Biochemist: The target is a Bet v I/Major latex protein domain-containing protein from Pteridaceae, possibly a single domain of it.

Target sequence: MTRPCLRCLLLQTKTNEYEGQFKCKVSARRLWRSIVQDAHHSLPNAVPKCIACVEYDGPPAQPGSLRILYYQRDYAIRISKENALDRLVLATKEKFLEVDHDSFRVKIEVVEGGYIGSMVKSYNYIIQFIEGDEPDTCTVHWKVEYKALSQKLKLKMAAMLEEVIPLSIKGIEAYLLSNNEYR

Starting minibinder: MKTLEELMKEFKKTPFYKQALRVFKFKVKYENAKRLKKGLPPLSKKEQKEIWIKTVKEYGGEELAEELRKE

Backbone model:
Amino acid sequence: MTRPCLRCLLLQTKTNEYEGQFKCKVSARRLWRSIVQDAHHSLPNAVPKCIACVEYDGPPAQPGSLRILYYQRDYAIRISKENALDRLVLATKEKFLEVDHDSFRVKIEVVEGGYIGSMVKSYNYIIQFIEGDEPDTCTVHWKVEYKALSQKLKLKMAAMLEEVIPLSIKGIEAYLLSNNEYR
Amino acid sequence: MKTLEELMKEFKKTPFYKQALRVFKFKVKYENAKRLKKGLPPLSKKEQKEIWIKTVKEYGGEELAEELRKE
């Protein structure tokens, strides 16, 4: 019987990725203006049960600027219980790493809060909005790169991201379809 | 039935109190910034109290928020 080699053990701890593509019945420009440029208004209104408010430190949607998502009480409690965390997730602090206003692409690092320290030691995400073939449509490309604290937490992160990210996109789409903001 | 003072004392011991203060301060700051850009006056004391009561309802519960409204 062969021993697990160090290379196999190291591969089990490598950076993990989530990728998804989602068709939306709103334009890429509307999503960019709402989610990336104006999140302090759009997110609390699109996902009011989750996000209480969004604070900026620096100009929105510029490399180096910070954005802090403050969560609602019931959401923070539910996430802690559902993931068996030993702490409440009350906020997530995000840093804009890359912002391309022409291609509607943003790369963001979670610098503290969220799942940092409880499930992962690093968490970055990239979103790009690509205008669709039909008017007022687009495809949302969403990629997450994370380093889970353990193999068990890697599987838990993967399952959670498969559930949460599509729901987040659907909530934002529904909000924008219900009004004329950011047209 | 607990008094406003008793409810607030209990709330201040939770991590939700500091969160409520941060959320309240920021909501006021951003609303005032929007008003300034539109040439409107900043939030009145009454308008700020309403934001505070709403924030306390979210983080401290309905009973505390109802007692604050009576004040």

Structural biologist: All structures and binding effects here are predictions from modelled interfaces, not measurements.

Biochemist: What do the binder mutations Q19I and V23F do?

Structural biologist: Their predicted effect is strongly negative, so the starting design remains the incumbent. On binder helix 2, Q19 rests against target Y70 and hydrogen-bonds to the backbone of Y71 and L90, while binder V23 meets target A52, C53 and Y70. The variant cannot be placed reliably. Isoleucine cannot make those bonds, and phenylalanine may be too bulky.

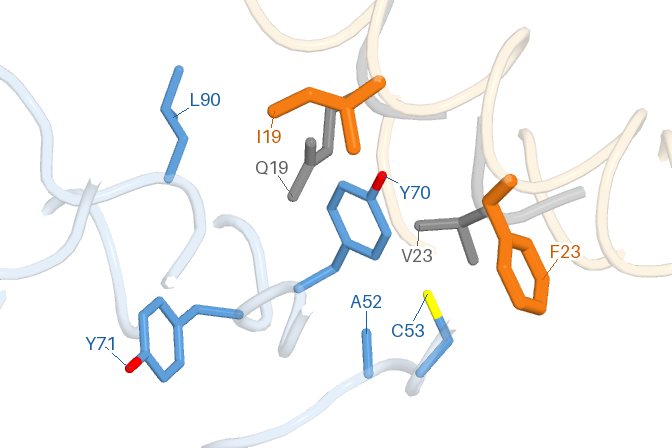
Q19I and V23F near target A52, C53, Y70, Y71 and L90, with old side chains gray, new ones orange and target residues blue. These views use one predicted model apiece and draw its polar contacts as dashes; the text goes by what most predictions agree on, which may be fewer bonds.

Biochemist: How about Q19D, E58R and G61Q?

Structural biologist: Strongly negative in prediction, with no dependable binding mode. Aspartate lacks the amide donor of binder Q19, which may matter. On helix 3, arginine reverses the charge beside target Q72, while the binder's loop residue G61 has no steady contact to lose.

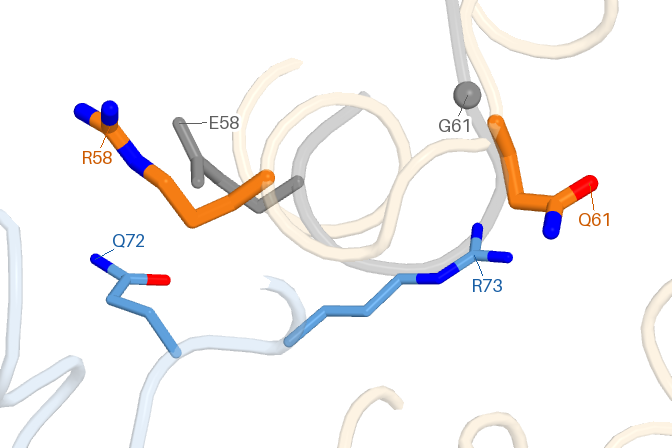
E58R and G61Q overlaid on the earlier pose, beside target Q72 and R73.

Biochemist: What happens with F16D and Y59D?

Structural biologist: The predicted effect is large and negative. Binder F16, on helix 2, nestles against target R73, I77, L88 and L90. Binder Y59, on helix 3, lies against target Q72 and R73 and hydrogen-bonds to the Y71 backbone. The variant's placement is uncertain, plausibly because small, charged aspartates replace broad rings.

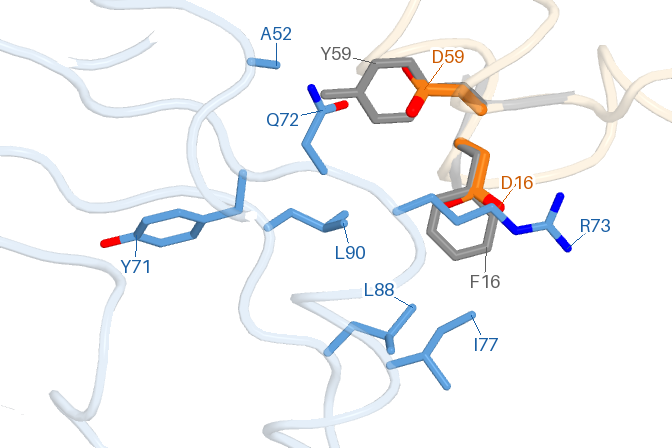
F16D and Y59D overlaid on the earlier pose, with target Y71, Q72, R73, I77, L88 and L90.

Biochemist: And R22S with Y59N?

Structural biologist: This step is computed to be sharply negative. Binder R22, on helix 2, leans on target Y70. Both replacements are shorter and may give up packing surface, though no trustworthy arrangement emerges to show it.

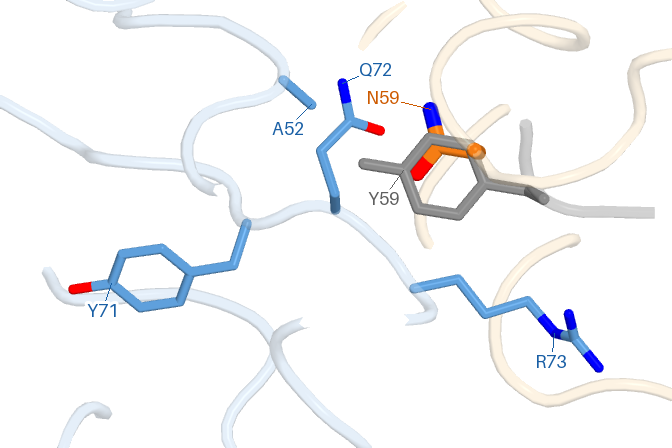
Y59N beside target A52, Y71, Q72 and R73.

Biochemist: What about P15E, F16Y and K27Q?

Structural biologist: Together they have a strongly negative predicted effect, and the docking is unresolved. On helix 2, binder P15 only grazes target L88 and L90, as binder K27 does target A52. Tyrosine's hydroxyl may suit the largely nonpolar patch around binder F16 poorly, but losing proline could also alter the helix.

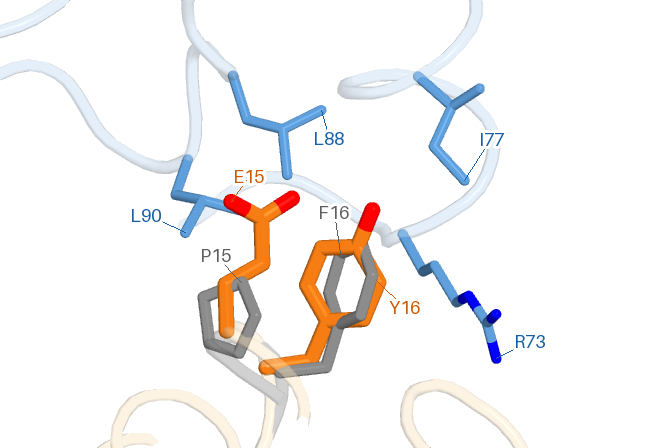
F16Y and P15E overlaid on the earlier pose, near target R73, I77, L88 and L90.

Biochemist: How do Q19A and Y30M fare?

Structural biologist: The prediction is negative, without a reliable complex. Alanine cannot reproduce binder Q19's bonds to the target backbone, and methionine removes the helix 2 ring that touches target H40. Either loss could contribute.

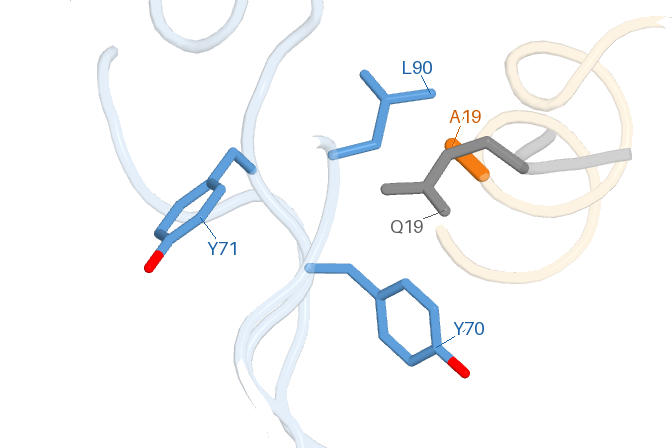
Q19A with target Y70, Y71 and L90.

Biochemist: Suppose F16Y comes with E58Y?

Structural biologist: The expected effect is heavily negative. Binder position 16 again gains a hydroxyl, and a bulky ring replaces the glutamate against target Q72. Either might fit badly, but the new contacts cannot be established.

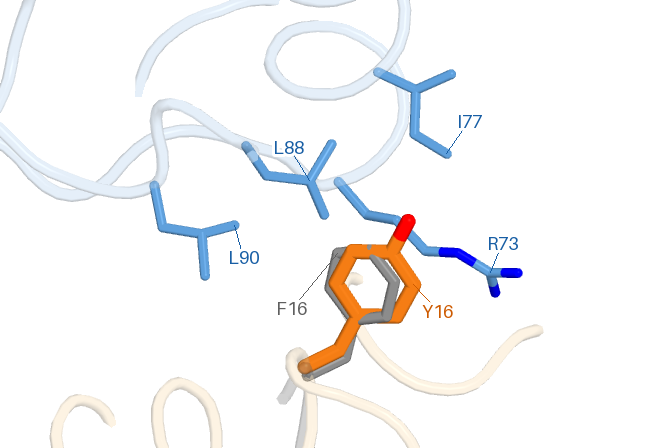
F16Y among target R73, I77, L88 and L90.

Biochemist: What comes of F16L and Y30H?

Structural biologist: A negative predicted effect, with no clear placement. Leucine keeps binder position 16 hydrophobic but may cover less of the target patch. Histidine offers target H40 a smaller ring than tyrosine does.

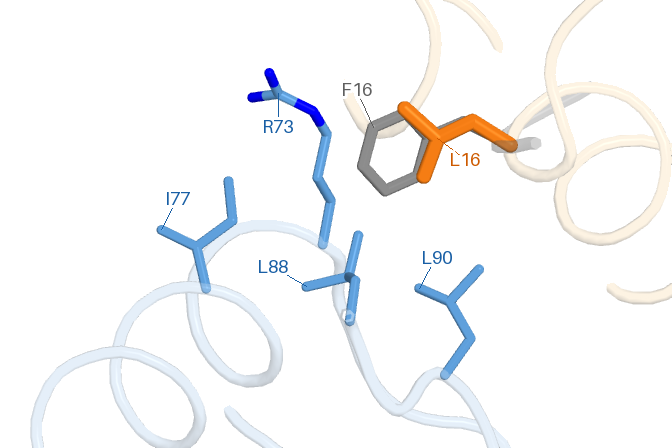
F16L facing target R73, I77, L88 and L90.

Biochemist: And Y30H alongside G60V?

Structural biologist: That pair is predicted to be negative too, and its orientation is uncertain. Besides the changed ring at target H40, valine might strain binder helix 3 where glycine allows unusual backbone angles. Binder G60 itself makes no consistent target contact.

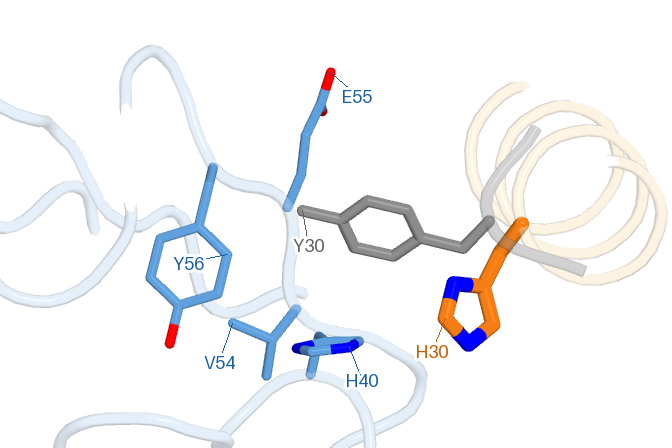
Y30H near target H40, V54, E55 and Y56.

Biochemist: How about K18E, E58D and L68I?

Structural biologist: The predicted effect is positive, and all three enter the incumbent. Where binder E58 packs against target Q72, the shorter D58 merely brushes Q72 and R73. Binder positions 18, on helix 2, and 68, on helix 4, have no steady target contact before or after. The contacts do not explain the gain.

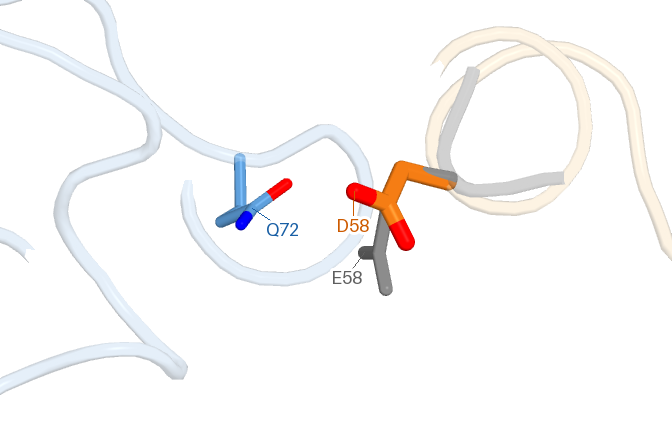
E58D beside target Q72.

Biochemist: What do F16L and Y59I do to that design?

Structural biologist: They are strongly negative in the prediction, so the incumbent stays. Both binder rings become aliphatic side chains, and isoleucine has no hydroxyl to offer the target's Y71 backbone. No convincing complex appears, suggesting that hydrophobicity alone is insufficient across these sites.

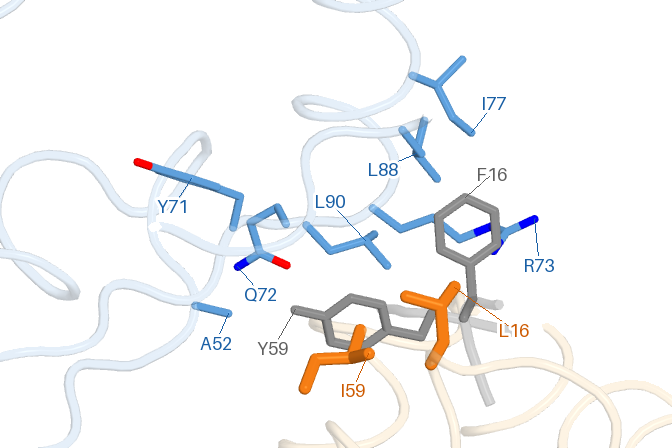
F16L and Y59I with target Y71, Q72, R73, I77, L88 and L90.

Biochemist: What happens with R22E and D58N?

Structural biologist: The computed effect is strongly negative. Yet binder E22 still touches target Y70, and binder N58 turns a glancing contact into a hydrogen bond with target Q72. These contacts leave the loss unexplained, although the altered charges might contribute. An added hydrogen bond does not guarantee a better design.

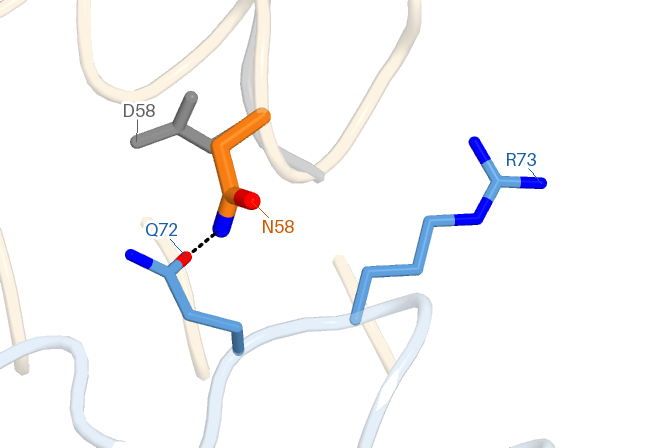
D58N beside target Q72 and R73.

Biochemist: And F26I with E31K?

Structural biologist: This step has a large positive predicted effect, and both helix 2 mutations are carried forward. Binder F26 contacts target C53, V54 and E55, whereas I26 contacts C53, E55 and Y70. Binder Y30 also gains a hydrogen bond to the target's Y56 backbone, while binder V23 loses touch with target Y70. The smaller, branched isoleucine may let the helix settle differently against the target strands. Binder position 31 has no steady contact either way, but its contribution cannot be separated.

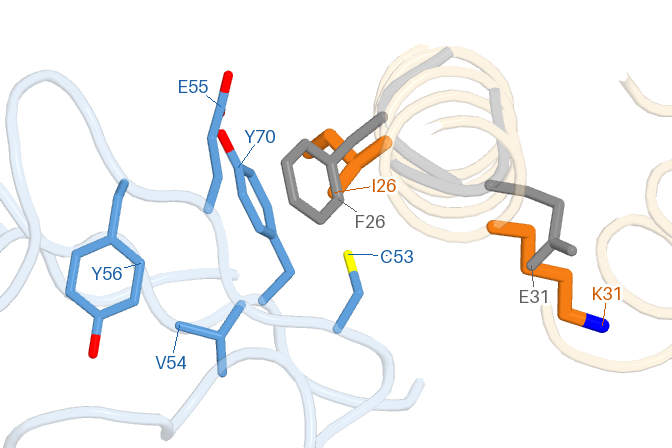
F26I and E31K with target C53, V54, E55, Y56 and Y70.

Biochemist: How do Y30W and K34R fare?

Structural biologist: They come out positive in prediction and join the incumbent. Binder Y30 touches target H40 and E55 and bonds to the Y56 backbone; W30 lies against target H40 and Y56 and bonds to the V54 backbone. Further along helix 2, binder K34 has no steady partner, but R34 packs against target H41 and hydrogen-bonds to it. Indole and guanidinium groups both combine flat surfaces with hydrogen-bond donors, so either or both may help.

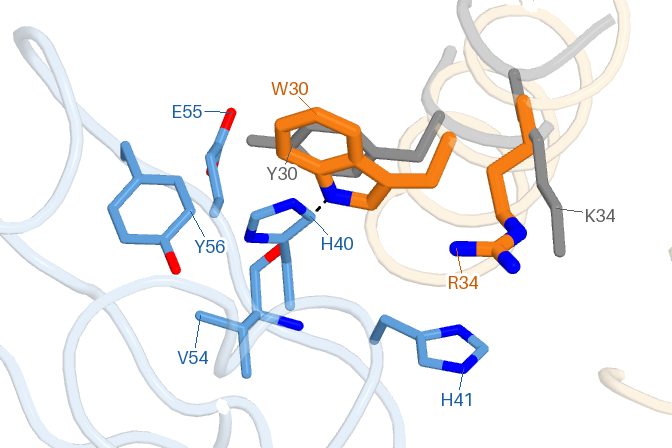
Y30W and K34R with target H40, H41, V54, E55 and Y56.

Biochemist: What about Q19R, R22F and V23I?

Structural biologist: The modelled effect is strongly negative, and the incumbent stands. Arginine may be too long to reproduce binder Q19's bonds to the target backbone. Phenylalanine removes a charge beside target Y70, and isoleucine adds bulk at target A52 and C53. With no dependable geometry, the cause remains open.

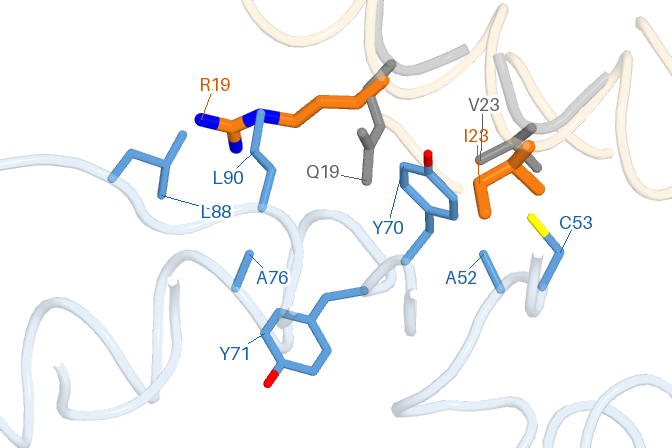
V23I and Q19R overlaid on the earlier pose, near target A52, C53, Y70, Y71 and L90.

Biochemist: What comes of P15F and Y59K?

Structural biologist: A large negative effect is predicted, so neither is kept. Flexible lysine probably cannot replace binder Y59's ring against target Q72 and R73, and R73 may repel it. Phenylalanine also adds bulk near target L88 and L90. Where this variant would sit is unclear.

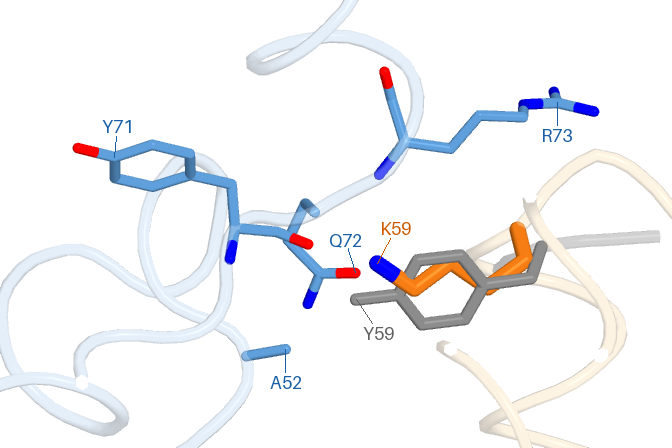
Y59K overlaid on the earlier pose, beside target A52, Y71, Q72 and R73.

Biochemist: Which design is best overall?

Structural biologist: The incumbent carrying K18E, F26I, Y30W, E31K, K34R, E58D and L68I. Relative to the start, the predicted effect is strongly positive, and the interface is modelled with confidence.

Final sequence: MKTLEELMKEFKKTPFYEQALRVFKIKVKWKNARRLKKGLPPLSKKEQKEIWIKTVKDYGGEELAEEIRKE

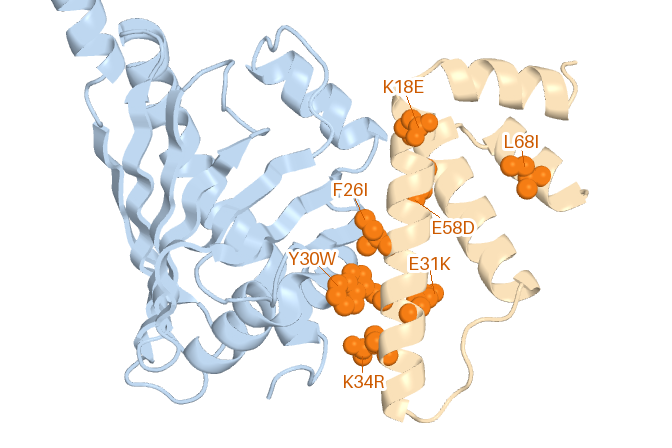
The whole final complex, with the target pale blue, the binder pale orange and side chains that differ from the start as orange spheres.

Biochemist: So what does this target want from a binder?

Structural biologist: The predictions favor binder F16 as a nonpolar ring against target R73, I77, L88 and L90. They favor binder Q19 as an amide bonding to the backbone of target Y71 and L90, and binder Y59 as a hydrogen-bonding ring at target Y71, Q72 and R73. Along helix 2, they favor a long R22 against target Y70, compact hydrophobic V23 and I26 around target C53, and broad hydrogen-bond donors, W30 and R34, at target H40 and H41.

They argue against replacing binder F16, Q19, R22, V23 or Y59, or putting methionine or histidine at position 30. Every variant doing so fares worse, although each carries other mutations, so these cautions rest on combinations rather than isolated effects.